The target was a ribbon-helix-helix protein, CopG domain-containing, or possibly one domain of it.

Target sequence: MSSSFSLPKLLVAQIGALVASGHFSSRSDVVKEALRFFLEEKQHFRTAAAVELYRRGQATLTKGAEIASLRPEAFREILRDQGVVLPDTVEWESIG

Starting antibody Fv (heavy chain H: and light chain L:, each numbered sequentially; unprefixed residues are the target's): VH: QVQLQQSGPELVRPGASVKMSCKASGYTSSVYIIHWVKQRPGQALEWIGMILTGEDFITLNQKFRGKATLNVDKSSNTAYMQLSSLTSEDSAVYYCARSSGLIKYWGQGTTLTVSS VL: DIQMTQSPASLSASVGETVTITCRASENINKYLTWYQQKQGKSPQLLVYNANKLLEGVPSRFSGSGSGTQFSLKINSLQPEDFGGYFCQHVFVLPHTFGGGTKLEVK

Folding the sequences together gives this model.
């Protein structure tokens, strides 16, 4: 899935230079790496993204917890704290 | 039957620091969220921040960065908030609140008075 | 941060009247809005979560509605115990900001 963004000319030039220098294989790879670094440095944005993806049905509980870099039980608490109603089936499973 | 017991009222001078507590009781979950909220007399509530216990996950309202510090003592199930460099603007009731499912349980509040 | 604008700031009404309090969010918060009642000198008490879900034990004369950016709390047939403070809070994203509050007073 492709997306487009409007970027300042200097950033576009810097991205192009990184590709031309051989550090990255594509402009898309530069942007992807920059976004990964940003999300790795900002726990609250990782968590915010994970919650929104879960709300949209684009991530499972397990995948959302991975995206947030939280244990599943911690991610469930974040979801509930932000108003998400979770399946109420834990009682059945917790006897195992 | 989650209960939150907050520390008693504080009377302090400008420039000092204060540390208030919020002790959770009534069950033994190792993972929960404690929110801190400020309310000046006759004014709206302000969200200060939260701490997720069992994780190194603290989020502060940018307005309170450098003012508030949040901690938890895991062995006593007690959350702490320290306020530094106190001014008269810090005089307020401070609440802790804990989510249990979609319901929040609130402590009784700690009244802080900063006066010369 | 998402700003919550609550109106009116104060409201006078008689027992038996119906009143409506509103909150507007500066951004789309879906249904992730909570309503609280706060009596003078007391901790807040939850009334409504997720815009329109009434907490168990809250009288049915209270109802919440709205989604997106516009929300309302309606109190039908006011009772003497309903006078006090009311405010909204969103829980869509952090920080969970509050509306400015409404003081509901007896006329």
């Amino acid at each position: 899935m492709s997306s487009s963004f409007s970027l300042p000319k200097l950033l576009v030039a810097q991205i192009g230079a990184l590709v031309a220098s051989g550090h990255f294989s594509s402009r898309s790879d530069v942007v992807k790496e920059a976004l990964r670094f940003f999300l790795e440095e900002k726990q609250h944005f990782r968590t915010a993204a994970a919650v929104e993806l879960y709300r949209r049905g684009q991530a499972t509980l397990t995948k959302g917890a991975e995206i947030a870099s939280l244990r599943p039980e911690a991610f469930r608490e974040i979801l509930r704290d932000q108003g998400v109603v979770l399946p109420d089936t834990v009682e059945w499973e917790s006897i195992g | 039957q989650v209960q939150l017991q907050q520390s008693g009222p504080e009377l302090v001078r400008p420039g000092a620091s204060v540390k208030m507590s919020c002790k959770a009781s009534g069950y033994t979950s190792s993972v929960y969220i404690i929110h801190w909220v400020k309310q000046r007399p006759g004014q709206a509530l302000e969200w200060i921040g939260m701490i997720l216990t069992g994780e190194d996950f603290i989020t502060l309202n940018q307005k309170f960065r450098g003012k508030a510090t949040l901690n938890v003592d895991k062995s006593s199930n007690t959350a702490y908030m320290q306020l530094s460099s106190l001014t008269s603007e810090d005089s307020a009731v401070y609440y802790c609140a804990r989510s249990s499912g979609l319901i929040k349980y609130w402590g009784q509040g700690t009244t802080l008075t900063v006066s010369s | 941060d998402i700003q919550m604008t609550q109106s009116p700031a104060s409201l006078s009404a008689s027992v038996g009247e119906t009143v409506t309090i509103t909150c507007r969010a500066s951004e789309n918060i879906n249904k992730y809005l909570t309503w609280y009642q706060q009596k003078q000198g007391k901790s807040p008490q939850l009334l409504v979560y997720n815009a329109n879900k009434l907490l168990e034990g809250v009288p049915s004369r209270f109802s919440g509605s709205g989604s997106g950016t516009q929300f309302s709390l309606k109190i039908n047939s006011l009772q003497p115990e309903d006078f006090g403070g009311y405010f909204c809070q969103h829980v869509f994203v952090l920080p969970h900001t509050f509306g400015g509050g409404t003081k509901l007073e007896v006329k």

Every structure and binding outcome described here was computed, and none was measured.

## Candidate 1

The first candidate combined H:E55->R and L:N50->V. In CDR-H2, H:E55 had formed a salt bridge with R71 and rested against L70 and A74, while L:N50 in CDR-L2 hydrogen-bonded to the G83 backbone. As a result of these mutations, much predicted affinity was lost, and the starting design remained the running best. No reliable pose emerged. Arginine may have repelled R71, and valine's side chain cannot hydrogen-bond, so either could have been responsible.

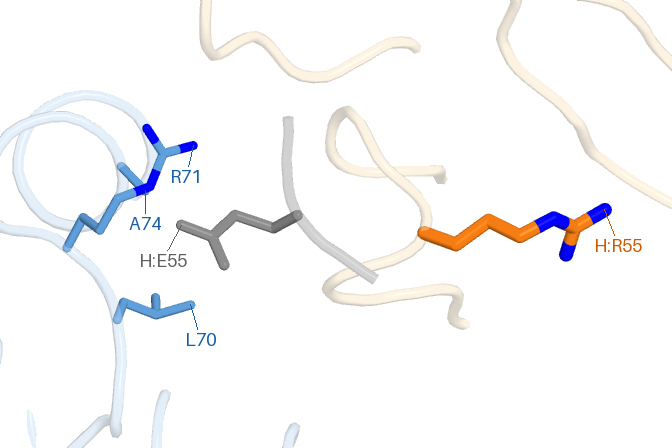
H:E55->R, laid onto the earlier design's pose near L70, R71 and A74, with the old side chain gray, the new one orange and target residues blue. Only one of the repeated predictions is pictured each time, with dashes for its possible hydrogen bonds; the discussion ignores those that don't recur across predictions.

## Candidate 2

Next came H:V31->T, H:S99->A and H:K104->S. H:V31 in CDR-H1 had contacted E73 and A74; in CDR-H3, H:S99 hydrogen-bonded to D81 and H:K104 formed a salt bridge with it. Predicted binding was essentially unchanged, and the mutations were not kept. Both bonds to D81 disappeared, as did the contact between H:L102 and G83. New interactions may have compensated: H:T31 added a hydrogen bond to R71, and H:R98 paired with E77.

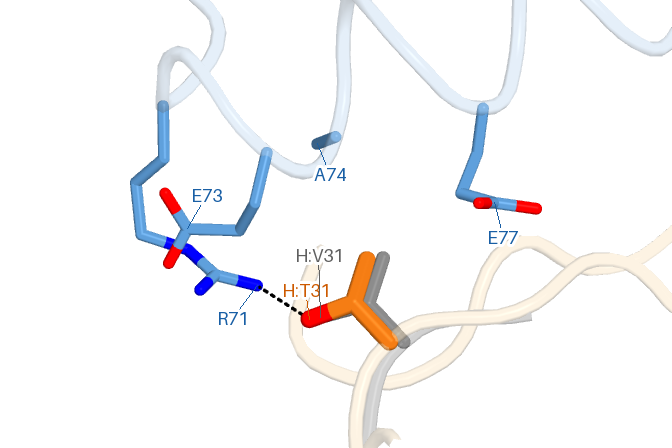
H:V31->T with R71, E73, A74 and E77.

## Candidate 3

This candidate carried H:S30->G, H:F57->I and H:S99->R. H:S30 had only grazed E73, H:F57 in CDR-H2 lay against Q43, H44, T47 and I78, and H:S99 bonded to D81. With these introduced, the predicted verdict was severe impairment, and they were dropped. Without a trustworthy pose, the cause was uncertain. Isoleucine may have covered less surface than the ring, or arginine may have crowded the space beside D81.

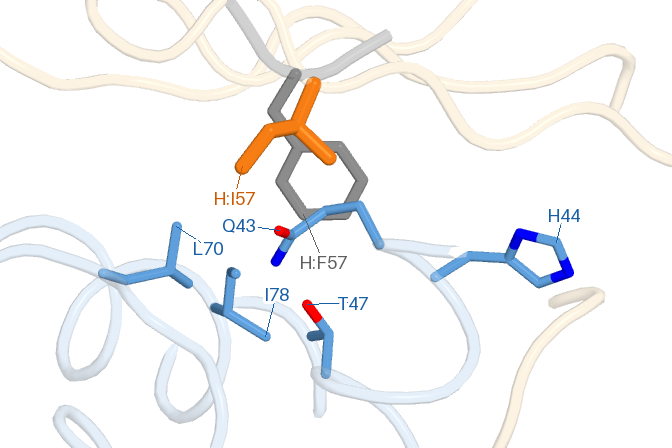
H:F57->I with Q43, H44, T47, L70 and I78.

## Candidate 4

H:S30->T changed the marginal neighbor of E73, and L:F92->S replaced a CDR-L3 residue that packed against R55 and hydrogen-bonded to it through the backbone. The pair rendered the binder less potent in the prediction and was discarded. H:T30 made no lasting contact, and L:S92 kept only the backbone bond. Aromatic rings pack well against arginine, so removing one was a plausible cost.

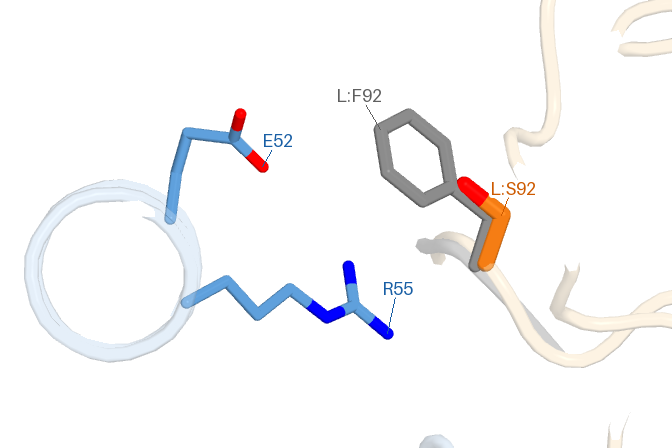
L:F92->S with E52 and R55.

## Candidate 5

Two tyrosines entered through H:F57->Y and L:L94->Y. H:F57 had covered Q43, H44, T47 and I78, whereas L:L94 in CDR-L3 scarcely reached Q82. The outcome was a gain in predicted binding, making this the running best. H:Y57 retained most of the packing and hydrogen-bonded to T47. L:Y94 settled against I78 and Q82 and hydrogen-bonded to D81. A ring tipped with a hydroxyl probably suited these partly polar surfaces, though neither mutation was tested alone.

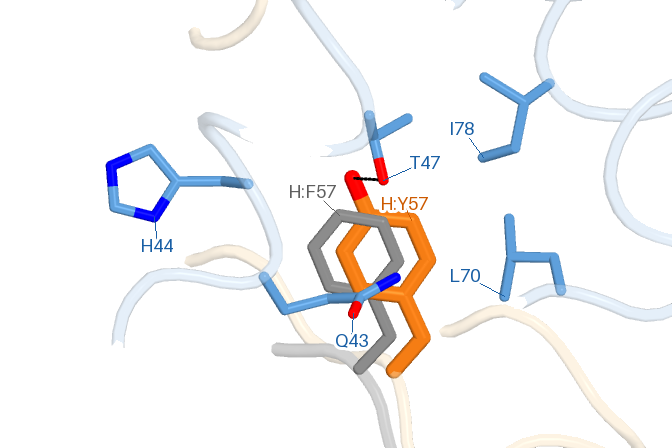
H:F57->Y with Q43, H44, T47, L70 and I78.

## Candidate 6

Here H:L102->Y accompanied the reversion L:Y94->L. H:L102 in CDR-H3 had touched G83, and L:Y94 engaged I78, D81 and Q82. Predicted affinity fell steeply as a result, so the running best stood. H:Y102 contacted V85 instead, L:L94 again hardly met Q82, and H:Y57 lost its bond to T47. Giving up the contacts of L:Y94 likely mattered, but added bulk at H:102 may also have hurt.

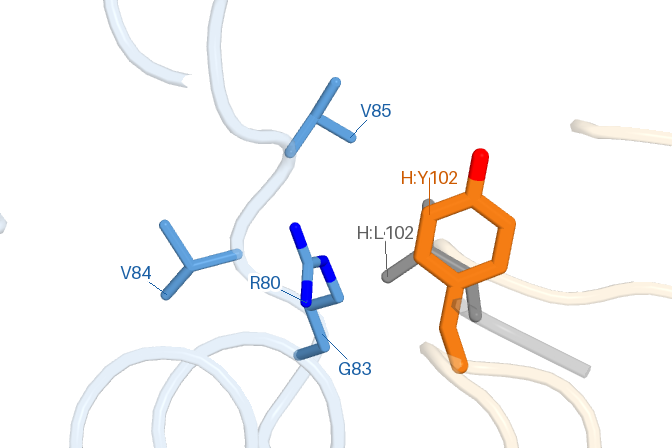
H:L102->Y with R80, G83, V84 and V85.

## Candidate 7

Consider H:G26->S with H:L102->A. The CDR-H1 glycine had no steady partner on the target, and the leucine touched G83. The pair made no real difference to modelled binding and was not retained. Neither new residue held a contact, and L:Y94 left I78 while H:V31 picked up E77. The leucine's packing therefore seemed dispensable.

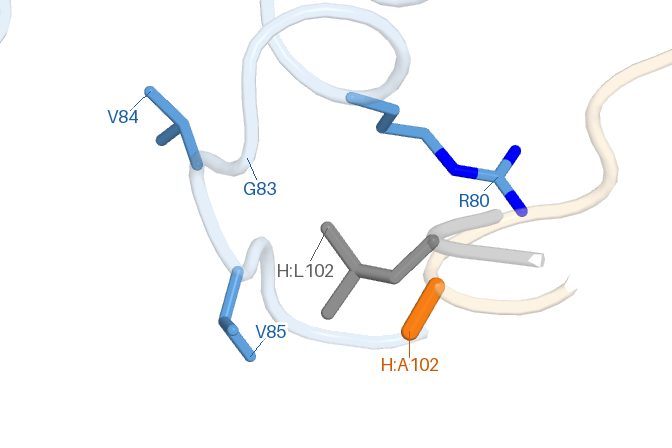
H:L102->A with R80, G83, V84 and V85.

## Candidate 8

Both H:Y27->G and H:S30->Y lay in CDR-H1, where H:Y27 had leaned on the target's W92 and H:S30 brushed E73. With them in place, the predicted verdict was little change, and the running best stayed. Neither replacement engaged the target steadily, suggesting that this edge contributed little. H:Y57 also lost its T47 bond and L:Y94 its I78 contact, without evident cost.

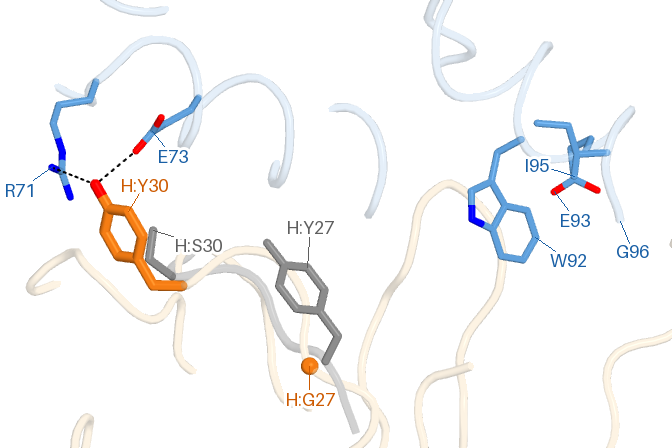
H:Y27->G and H:S30->Y with R71, E73, W92, E93, I95 and G96.

## Candidate 9

This candidate paired H:I33->N with H:E55->K. H:I33 in CDR-H1 had nestled against E77, I78 and D81, and H:E55 met L70, A74 and R71. Relative to the running best, the binder was predicted to be far less potent, and both were rejected. H:N33 traded its packing for a hydrogen bond to E77, and H:K55 held no contact, although H:D56 took over the salt bridge with R71. Lost nonpolar packing and a positive charge near R71 were both plausible causes.

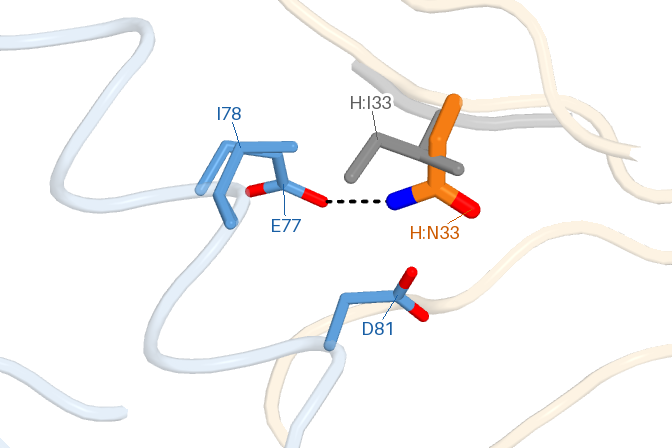
H:I33->N with E77, I78 and D81.

## Candidate 10

H:S99->N, H:K104->R and L:F92->Y came together. The first two positions had bonded to D81, and the phenylalanine sat against R55. The outcome was stronger predicted binding, and all three were carried forward. H:N99 only skimmed E77, R80 and D81, but H:R104 kept the salt bridge and also bonded to the D81 backbone. L:Y92 preserved the R55 contacts while hydrogen-bonding to E52, and H:L102 gained R80. Adding bonds while conserving the charge and the ring probably helped.

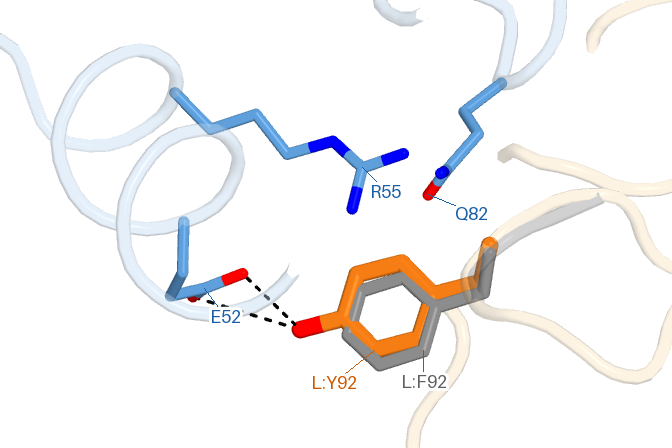
L:F92->Y with E52, R55 and Q82.

## Candidate 11

L:Y32->K was combined with the reversion L:Y92->F. L:Y32 in CDR-L1 had packed against R55 and G83, while L:Y92 engaged R55 and E52. Predicted affinity was lost as a result, and both tyrosines stayed. L:K32 hydrogen-bonded to the G83 backbone but left R55, perhaps repelled by it, and L:F92 had no hydroxyl for E52. Either loss could have explained the decline.

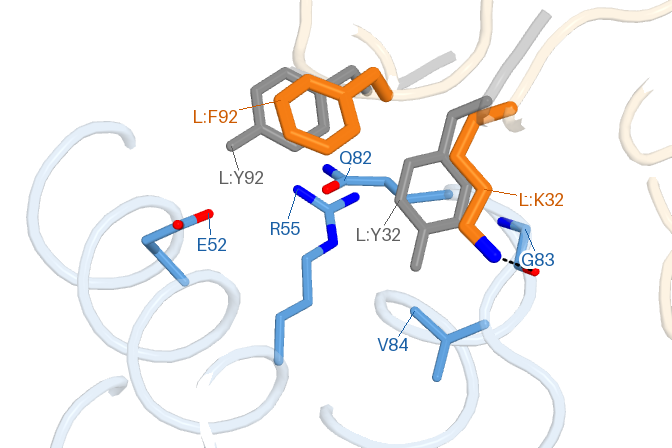
L:Y32->K and L:Y92->F with E52, R55, Q82, G83 and V84.

## Candidate 12

Now take H:E55->T and L:H96->Q. The glutamate had paired with R71 and touched L70 and A74; the CDR-L3 histidine rested against D81. Together the mutations helped predicted binding and gave a new running best. H:T55 kept only the L70 contact, while L:Q96 hydrogen-bonded to the D81 backbone, a possible source of the gain. The R71 salt bridge was evidently not essential, so any harm from arginine or lysine at H:55 more likely reflected their charge or size.

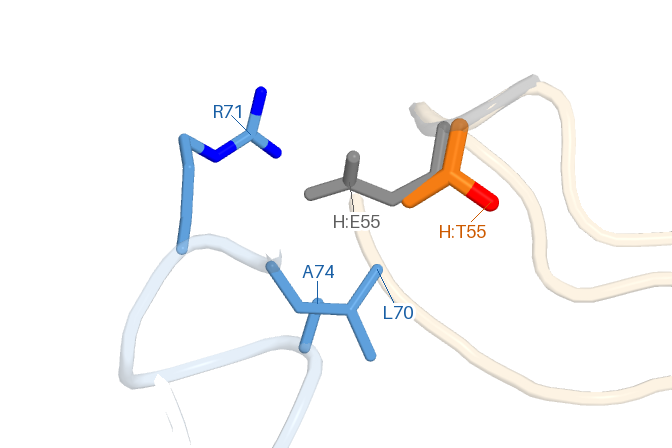
H:E55->T with L70, R71 and A74.

## Candidate 13

The mutations here were H:I33->L and H:N99->I. H:I33 had packed against E77, I78 and D81, and H:N99 lightly touched R80 and D81. Once they were introduced, the computed verdict was impaired binding, and neither was kept. H:L33 met the same residues and H:I99 packed against D81, so the contacts offered no clear explanation. Leucine may have fitted less snugly, or the charged D81 may have tolerated another nonpolar neighbor poorly.

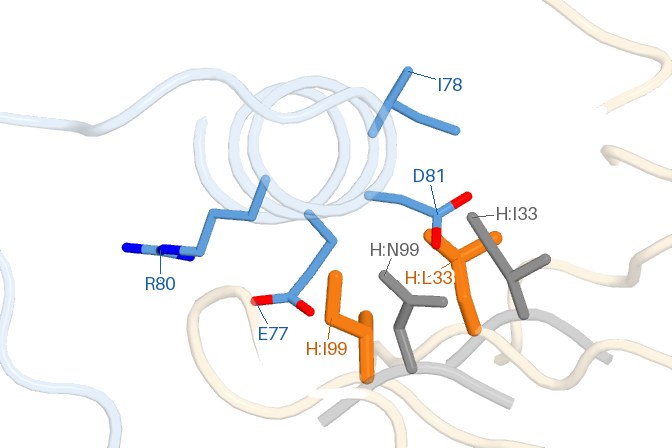
H:I33->L and H:N99->I with E77, I78, R80 and D81.

## Candidate 14

H:L102->I and L:Y32->E altered two neighbors of G83; the leucine had also touched R80, and the tyrosine R55. The pair left the binder less potent in the model and was set aside. H:I102 barely reached its partners, while L:E32 kept G83 and formed a salt bridge with R55. Since alanine had earlier been tolerated at H:102, I suspected that charge pairing was a poor substitute for the tyrosine ring.

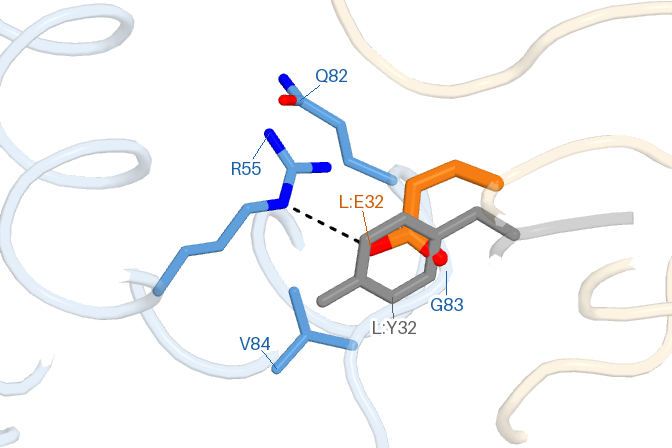
L:Y32->E with R55, Q82, G83 and V84.

## Candidate 15

H:I33->W and L:Y92->Q replaced the isoleucine against E77, I78 and D81 and the tyrosine engaging E52 and R55. The outcome was a large loss of predicted binding, leaving the running best in place. H:W33 bonded to the A74 backbone but lost D81, as did H:H35, and H:L52 shifted from L70 and I78 to A74. Tryptophan's bulk may have disturbed this region. L:Q92 hydrogen-bonded to R55 but gave up both the ring packing and E52.

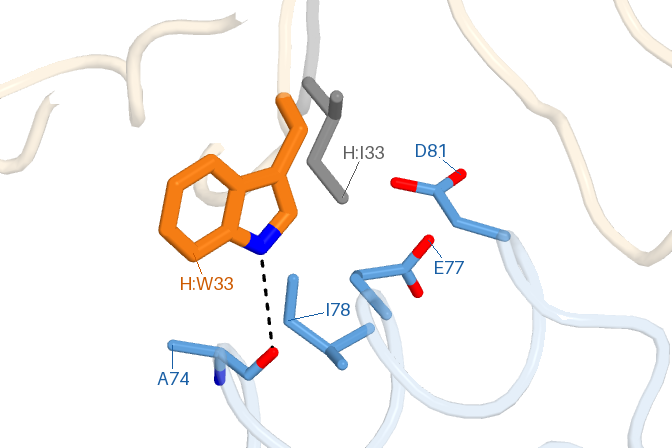
H:I33->W with A74, E77, I78 and D81.

## Candidate 16

H:I33->H came with L:V91->S. The isoleucine had spanned E77, I78 and D81, and the CDR-L3 valine touched Q82. As a result of the pair, predicted affinity dropped sharply, and neither was adopted. H:H33 hydrogen-bonded to D81 but left E77 and I78, while L:S91 still touched Q82. H:R104 also lost its bond to the D81 backbone, and H:L52 its L70 contact. Again, a polar bond at H:33 apparently could not replace isoleucine's fit.

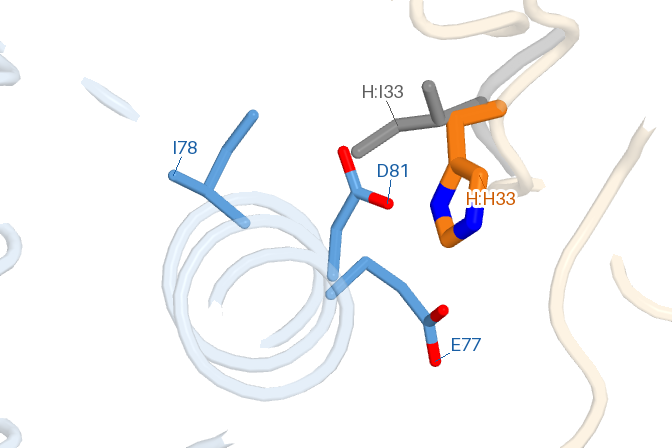
H:I33->H with E77, I78 and D81.

## What the predictions favored

Candidate 12 was the overall best, with a confidently modelled interface and far better predicted binding than the start. It carried H:E55->T, H:F57->Y, H:S99->N, H:K104->R, L:F92->Y, L:L94->Y and L:H96->Q.

Its sequence: VH: QVQLQQSGPELVRPGASVKMSCKASGYTSSVYIIHWVKQRPGQALEWIGMILTGTDYITLNQKFRGKATLNVDKSSNTAYMQLSSLTSEDSAVYYCARNSGLIRYWGQGTTLTVSS VL: DIQMTQSPASLSASVGETVTITCRASENINKYLTWYQQKQGKSPQLLVYNANKLLEGVPSRFSGSGSGTQFSLKINSLQPEDFGGYFCQHVYVYPQTFGGGTKLEVK

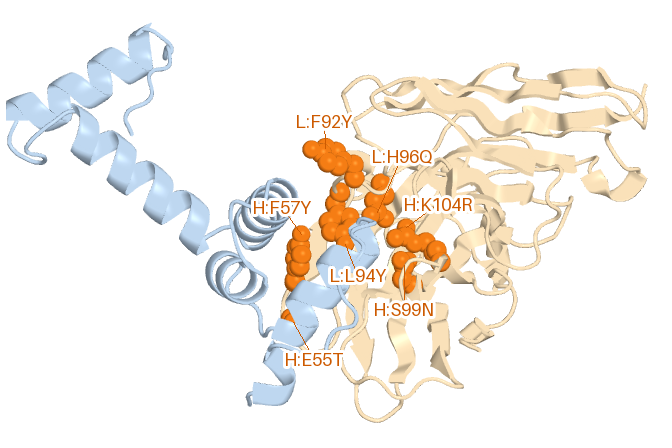
The whole final complex, with the target pale blue, the binder pale orange and side chains that differ from the start as orange spheres.

The predictions favored surrounding D81 with polar partners: H:H35, H:R104, L:Y94 and L:Q96 bonded to its side chain or backbone. Beside them, aliphatic H:I33 and H:L52 covered I78, with L:V91 against Q82 and L:N50 bonding to the G83 backbone. Tyrosines suited the flanks, with H:Y57 on the helix bearing Q43, H44 and T47, L:Y32 and L:Y92 against R55, and the latter reaching E52. Small, neutral threonine served at H:55, while H:26, H:27 and H:30 appeared tolerant.

Because mutations always came in groups, the cautions were inferences. The predictions argued against replacing H:I33, even with leucine, against a positive charge at H:55 near R71, and against trading the rings at H:57, L:32, L:92 or L:94 for nonaromatic side chains, even ones that made a new polar bond.